Designing a minibinder against an HTH hxlR-type domain-containing protein

The target was an HTH hxlR-type domain-containing protein with this sequence: MMQVTSKEQGALVVADVLEIIGGKWRGLILAKLCDGPKRFNELKLDLKKVTSSTLTKELRHLEELKMIERAVIQESPIIVEYRMTTHGASIKQLIYQIIEWGLEHRKKVIGEK

The starting design was an 84-residue minibinder: SNAVKKFVREVRNGKFKTEDELFEAFKEFLRGQGIDTTEMNDPNSPAAIHASIALDALVEAKDDKDGEDALAEYVKYLKEAQAQ

This is the structural model for those sequences.
């Protein structure tokens, strides 16, 4: 288990993680890919209200960060999937923990009824 | 532009039958927009991969406008990146 040696070091590491999952869409994209590979339009429909322009930009960013990869799985017709890389998949436990914490937070903030 | 509209329609109408054929046509389109596509010649380069992601938005576009908006944004992005 890696130890964080100072509060300043911990804040810098958190900032690195926020670059990966921050913004309106990147964390949601990764969350959707936790369930398996997705086509471009499947992601777009799952995310609702995201534009193709925005989704393209976010996918480009995640690919630059080595979190996802694009795979051509069929040529005729052309079928392409986006999937987490091996490195990207290592974030799954964090994504599940974010969801779990968020559900508990929502219960406390929105209340029982 | 007319070139953006034409290319989007060609892609959405299925003019290009393989990924390689589509990608080569995309590079030709980008060169017509004044963009240097040399780095895209290596299929493993970041430039080639990012171009392929932009193409996916066109291939799976819901309508012509959706594809045109996505392509126009990508062309603008590339022009800005190459101007630096």
């Amino acid at each position: 288990m890696m130890q964080v040696t100072s509060k300043e070091q911990g804040a810098l590491v958190v900032a690195d993680v926020l670059e990966i999952i921050g913004g309106k869409w990147r964390g949601l994209i990764l969350a959707k890919l936790c369930d398996g590979p997705k086509r471009f339009n499947e992601l777009k429909l799952d995310l609702k209200k995201v534009t193709s322009s925005t989704l393209t930009k976010e996918l480009r960013h995640l690919e630059e960060l080595k979190m996802i990869e694009r795979a051509v799985i069929q040529e005729s017709p052309i079928i392409v999937e986006y999937r987490m890389t091996t490195h990207g998949a290592s974030i799954k436990q964090l994504i599940y923990q974010i969801i779990e914490w968020g559900l508990e937070h929502r219960k406390k903030v929105i209340g029982e009824k | 532009s007319n070139a953006v509209k034409k290319f989007v329609r060609e892609v959405r109408n299925g003019k290009f039958k393989t990924e390689d054929e589509l990608f080569e046509a995309f590079k030709e389109f980008l060169r017509g927009q004044g963009i240097d596509t040399t780095e895209m010649n290596d299929p493993n380069s970041p430039a080639a991969i990012h171009a392929s992601i932009a193409l996916d938005a066109l291939v799976e576009a819901k309508d012509d406008k959706d594809g045109e908006d996505a392509l126009a944004e990508y062309v603008k992005y590339l022009k800005e990146a190459q101007a630096q």

Every structure and every effect on binding below came from computational prediction, and none was measured.

The S52W mutant was predicted to bind the target worse than the starting design. Binder Ser52, on helix 3, had rested against target Arg70, and with tryptophan there the binder could not be placed reliably. The rigid ring may have been hard to accommodate beside the arginine. The starting design remained the current lead.

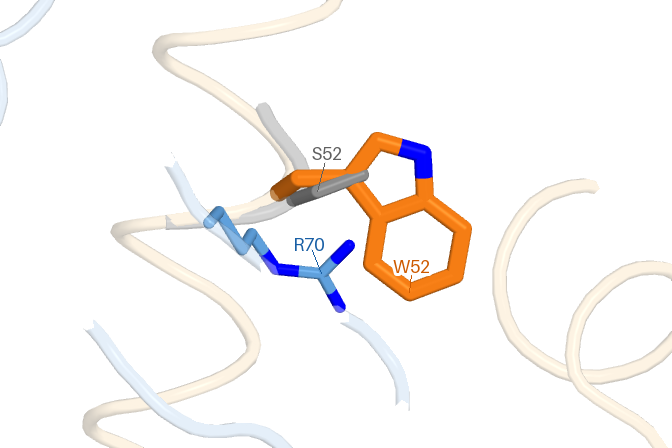
The S52W swap beside target Arg70, with the old side chain in gray, the new one in orange and the target in blue. Throughout, dashed lines are the polar contacts of just the one model drawn; the description keeps to bonds found in a majority of the models.

My reading of the prediction was that D66W weakened binding. Binder Asp66, on helix 4, had formed a salt bridge with target Lys44 and a hydrogen bond with target Ser52. The mutant gave no trustworthy complex and was dropped. Either the lost carboxylate or the added bulk could have been responsible.

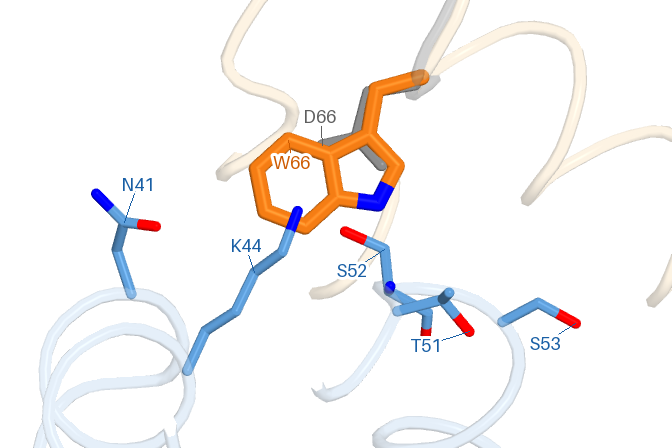
D66W laid onto the earlier design's pose, near target Asn41, Lys44, Thr51, Ser52 and Ser53.

If I had to sum up the prediction for D66Y, it would be far worse. Tyrosine could offer a hydrogen bond but had no charge to pair with target Lys44, and the binding geometry was again uncertain. Together, the two swaps suggested that this polar spot was ill suited to a large aromatic ring.

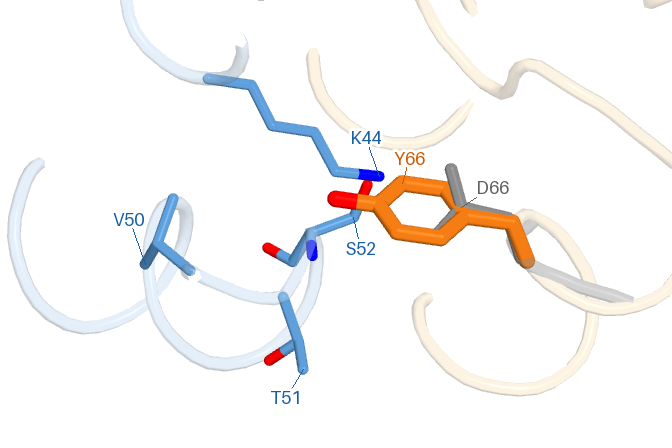
D66Y laid onto the earlier design's pose, near target Lys44, Val50, Thr51 and Ser52.

Predicted binding strength for E19A/D56Y seemed lower than for the current lead. Binder Glu19, on helix 2, and Asp56, on helix 3, had both formed salt bridges with target Arg70. Asp56 had also hydrogen-bonded to target Tyr82 and packed against target Phe40 and Val80. No dependable pose emerged. Removing both acidic partners of Arg70 was a plausible cause, though the swaps could not be judged separately.

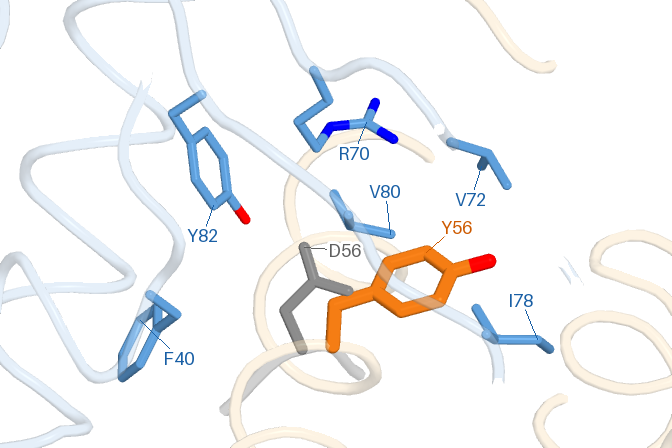
The D56Y swap among target Phe40, Arg70, Val72, Ile78, Val80 and Tyr82.

The D56S mutant was computed to bind the target far worse, and its position on the target was left unresolved. This swap isolated binder position 56. Serine was too small to cause crowding, so the likelier problem was the missing carboxylate, which had engaged target Arg70 and Tyr82 at once. Asp56 stayed.

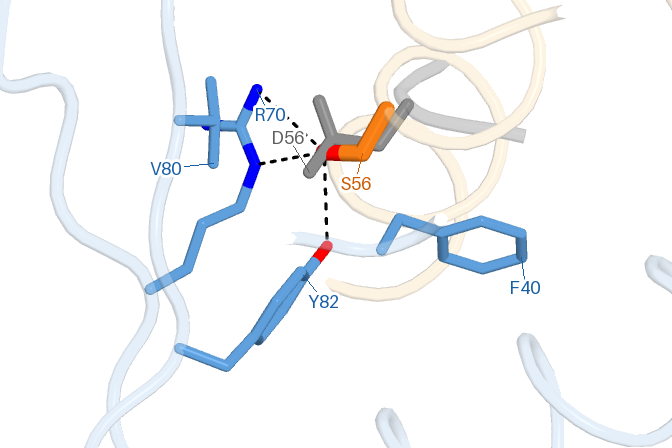
The D56S swap with target Phe40, Arg70, Val80 and Tyr82.

My guess from the modelling was that S52R strengthened binding. Like the serine before it, binder Arg52 lay against target Arg70, now bringing two positive charges close together. Arginines can stack, especially with acids nearby to offset their repulsion, and a flexible chain may have fitted where tryptophan did not. The contacts alone did not settle the reason. This mutant became the current lead.

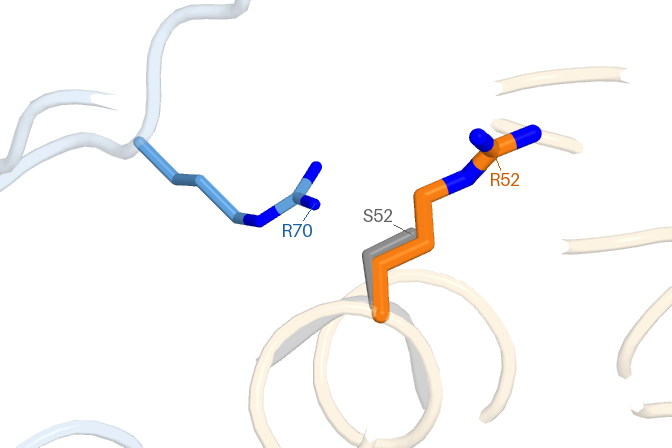
The S52R swap next to target Arg70.

In brief, the computed verdict on E60K was far worse. Binder Glu60, on helix 3, had lain against target Arg39, Phe40 and Asn41 and made a salt bridge with Arg39. Lysine reversed the charge, presumably turning attraction into repulsion, and no convincing complex was obtained.

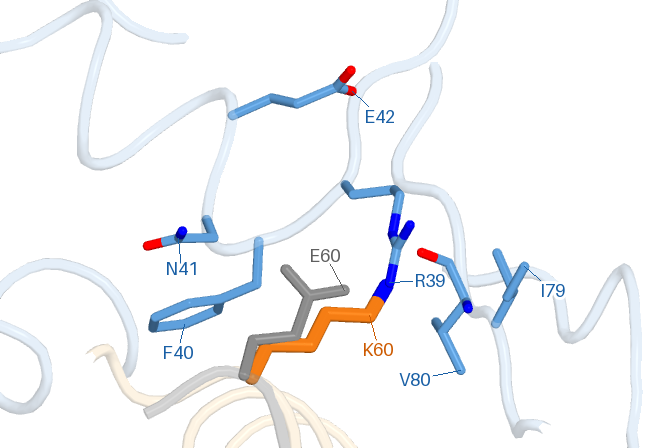
E60K laid onto the earlier design's pose, with target residues including Arg39, Phe40 and Asn41.

Modelled binding for A57F fell far below that of the current lead. Binder Ala57, on helix 3, had set its methyl group against target Phe40. Two phenylalanines can pack well, but the mutant could not be positioned with any certainty, which suggested that there was too little room for a second ring.

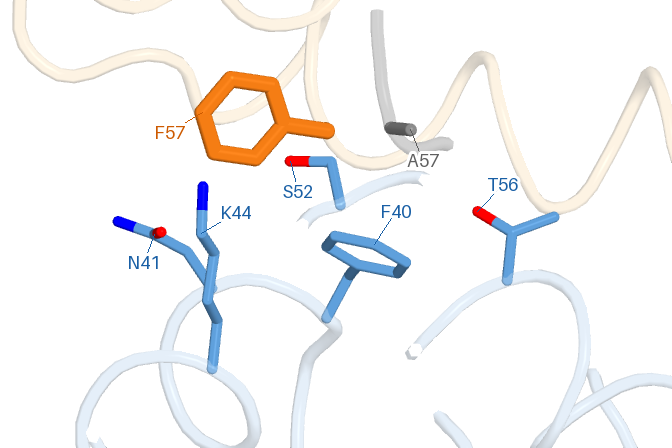
The A57F swap with target Phe40, Asn41, Lys44, Ser52 and Thr56.

The F26L mutant was expected to bind about as well as the current lead. Neither side chain at this position on binder helix 2 made a consistent contact with the target. Elsewhere, binder Lys17 gained a hydrogen bond between its backbone and that of target Ser76, binder Tyr77 gained one to target Arg60, and binder Ile49 lost contact with target Glu63. These shifts brought no clear advantage, and the swap was not kept.

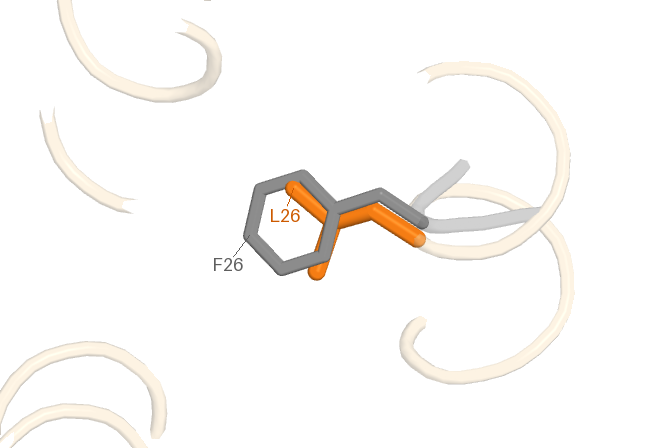
The F26L swap, with no target residue close enough to be drawn.

I took the prediction to mean that A57W greatly weakened binding. Tryptophan replaced the small alanine facing target Phe40, and again no reliable arrangement was found. This agreed with the phenylalanine result and supported the idea that binder helix 3 ran very close to the target here.

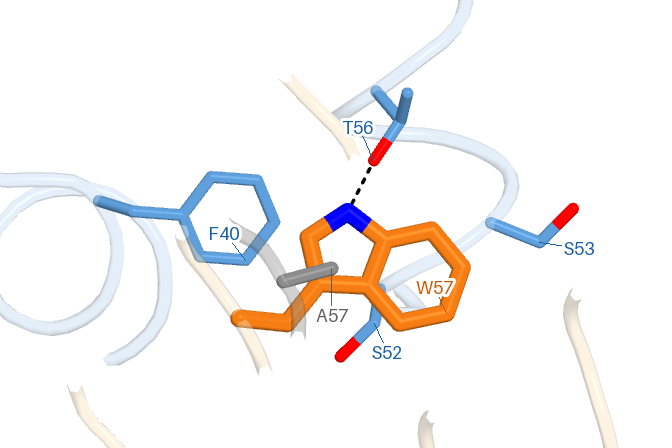
The A57W swap with target Phe40, Ser52, Ser53 and Thr56.

Put shortly, the forecast for E60R was much worse. The swap removed the acid that had paired with target Arg39 and left the pose in doubt. Both lysine and arginine had now fared badly here, pointing to charge as the likely cause. The benefit of arginine beside arginine at binder position 52 evidently did not transfer.

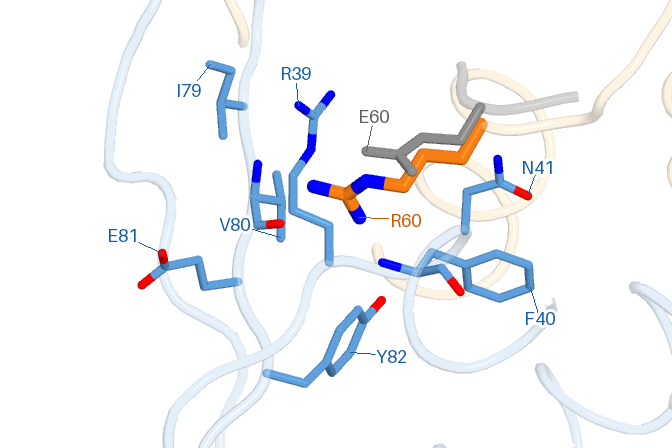
E60R laid onto the earlier design's pose, with target residues including Arg39, Phe40, Asn41 and Val80.

Computed binding strength for H50Y/A57V was far lower than for the current lead. On helix 3, binder His50 had leaned on target Arg60, and Ala57 on target Phe40. The mutant yielded no credible placement. A branched valine could have crowded position 57, as the rings seemed to, but the tyrosine might also have contributed.

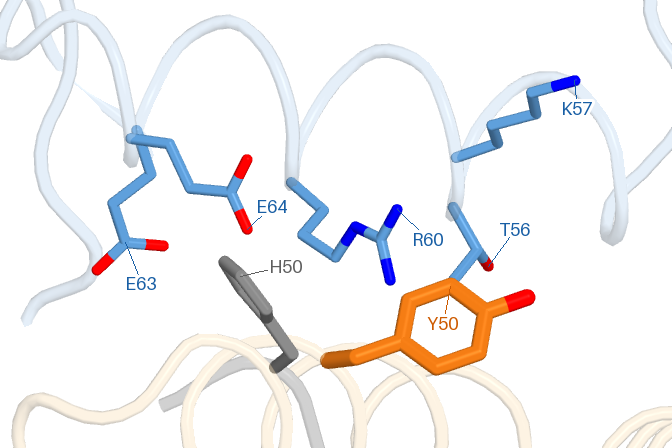
The H50Y swap with target Thr56, Lys57, Arg60, Glu63 and Glu64.

The L22Y/E60T mutant was predicted to bind the target worse. On helix 2, binder Tyr22 touched target Ile78, as leucine had. Binder Thr60 still met target Arg39 and Asn41 and hydrogen-bonded to Asn41, but the salt bridge to Arg39 and the contact with target Phe40 were gone. Binder Ile53 and Val59 gained packing against target Phe40 and Ile78, respectively, while binder Lys17 lost a hydrogen bond to target Ser76 and binder Ile49 left target Glu63. The missing charge fitted the earlier results at position 60, although a cost from Tyr22 could not be excluded.

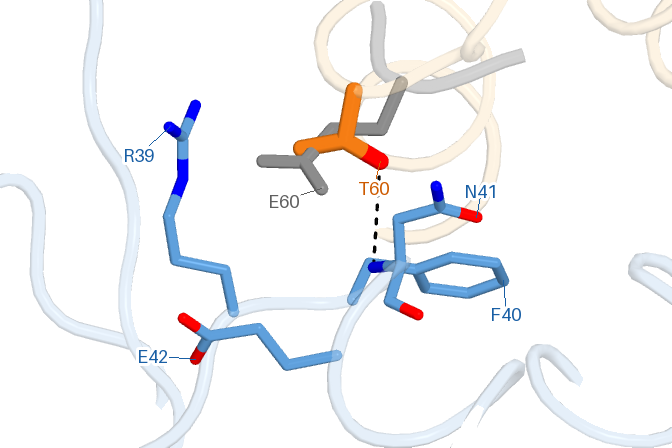
The E60T swap with target Arg39, Phe40, Asn41 and Glu42.

My reading of the calculation was that E19Q/D56E weakened binding severely. Binder Glu19 had paired with target Arg70 and lain against target Val72 and Ile78, while binder Asp56 had engaged target Arg70 and Tyr82. Both swaps looked conservative, yet the complex became too uncertain to interpret. Glutamine removed a charge and glutamate lengthened a closely surrounded side chain, and either might have disturbed the arrangement around Arg70.

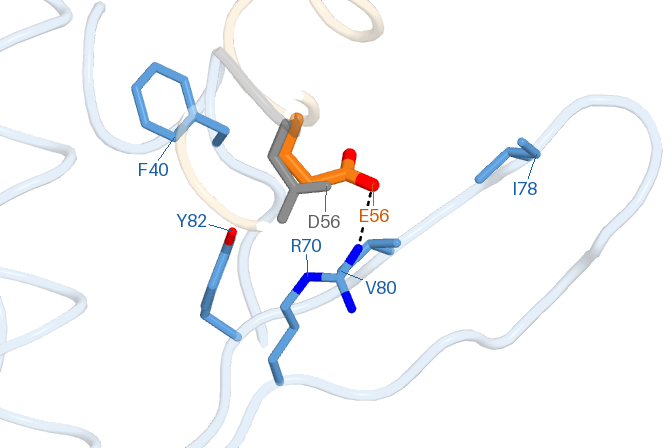
The D56E swap with target Phe40, Arg70, Ile78, Val80 and Tyr82.

If I had to sum up the prediction for E19D/A70F in a word, it would be better. Binder Asp19 kept the salt bridge to target Arg70, the packing against target Val72 and a backbone hydrogen bond with target Glu75, but no longer reached target Ile78. On helix 4, binder Ala70 had only grazed target Ser52, whereas Phe70 lay across target Ser52 and Ser53. Binder Lys17 gained a backbone-to-backbone hydrogen bond with target Ser76, and binder Asp66 lost its salt bridge to target Lys44. The ring may have filled spare space, but neither swap was tested alone. Both joined S52R in the current lead.

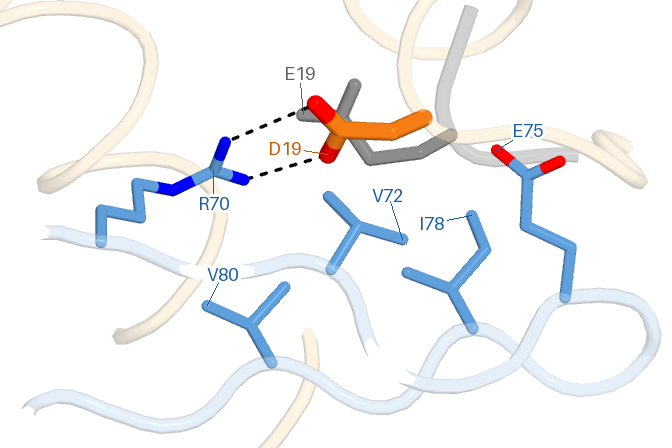
The E19D swap with target Arg70, Val72, Glu75, Ile78 and Val80.

Predicted binding strength for L55T seemed higher than for the current lead. Binder Leu55, on helix 3, had made no lasting target contact, and threonine only brushed target Arg70. Elsewhere, binder Asp66 recovered its salt bridge with target Lys44, binder Ile49 met target Arg60, and binder Tyr77 met target Lys57. The direct contact explained little, so the smaller residue may have helped by letting the helices settle differently. The swap was carried forward.

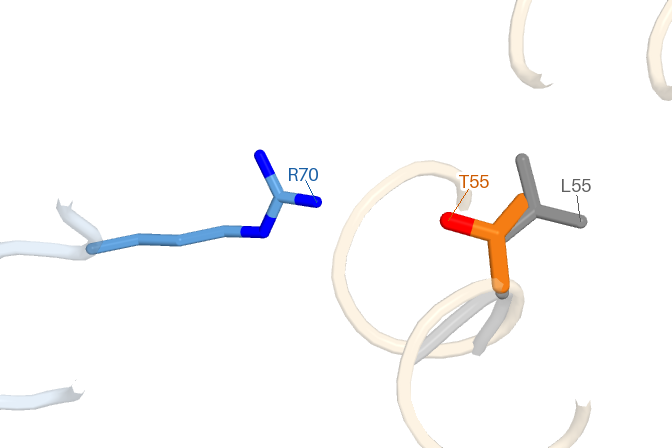
The L55T swap near target Arg70.

The Y77T mutant was computed to bind about as well as the current lead. Binder Tyr77, on helix 4, had rested on target Lys57, and the shorter threonine made no persistent contact. That packing therefore appeared to contribute little. The current lead kept its tyrosine.

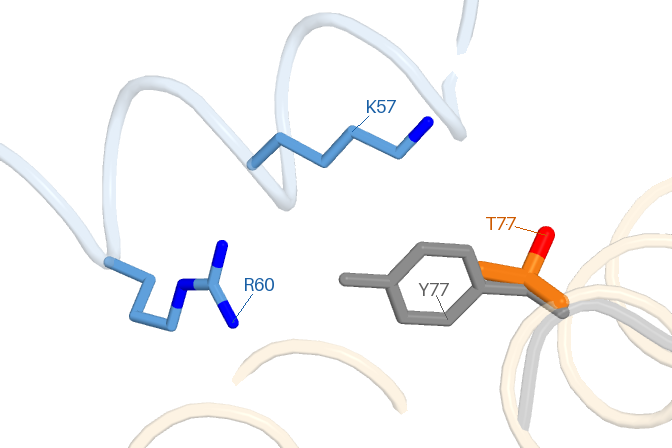
The Y77T swap with target Lys57 and Arg60.

My guess from the prediction was that E60D left binding essentially unchanged. Binder Asp60 preserved glutamate's salt bridge with target Arg39 and its hydrogen bond to the backbone of target Asn41. It added one to the backbone of target Phe40, and its packing shifted from Arg39 to Phe40. Set beside lysine, arginine and threonine, this suggested that negative charge mattered more than length. Glu60 was retained.

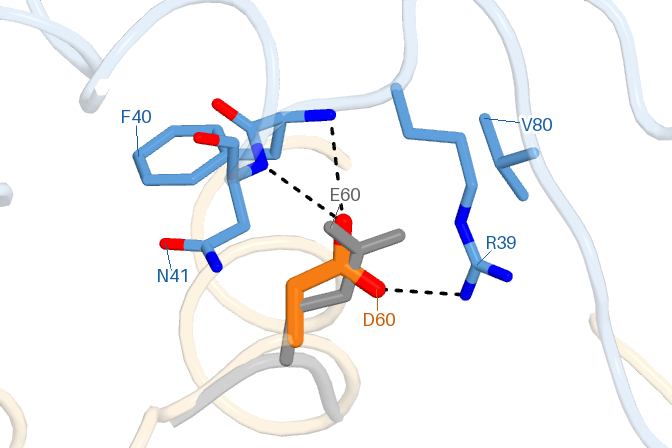
The E60D swap with target Arg39, Phe40, Asn41 and Val80.

The best design overall was E19D/S52R/L55T/A70F, which had a confidently modelled interface and was predicted to bind far better than the start: SNAVKKFVREVRNGKFKTDDELFEAFKEFLRGQGIDTTEMNDPNSPAAIHARIATDALVEAKDDKDGEDFLAEYVKYLKEAQAQ

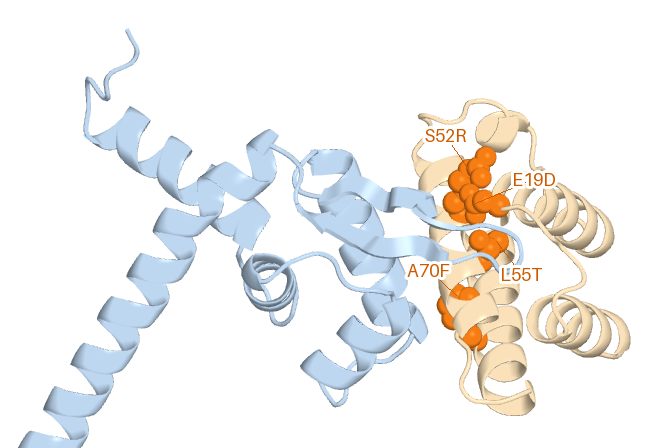
The whole final complex, with the target in pale blue, the binder in pale orange and the side chains that differ from the start as orange spheres.

Taken together, the predictions favored a binder that met this target's basic residues with well-placed acids. On the binder, that meant aspartate at 56 for target Arg70 and Tyr82, either acid at 60 for target Arg39, and aspartate at 66 near target Lys44. An acid at 19 gave Arg70 a second partner, though that position was only ever changed alongside another.

For packing, the favored design kept a small alanine at 57 against target Phe40. Binder Ile53, never varied, lay against target Thr56, Leu59, Arg60 and Tyr82, and binder Leu22 against target Ile78. The predictions also preferred binder Arg52, Thr55 and, in combination with Asp19, Phe70, while the swaps tried at 26 and 77 made little difference. They argued against shrinking the acid at 56 to serine, putting a positive charge at 60, and placing large aromatic rings at 52, 57 or 66.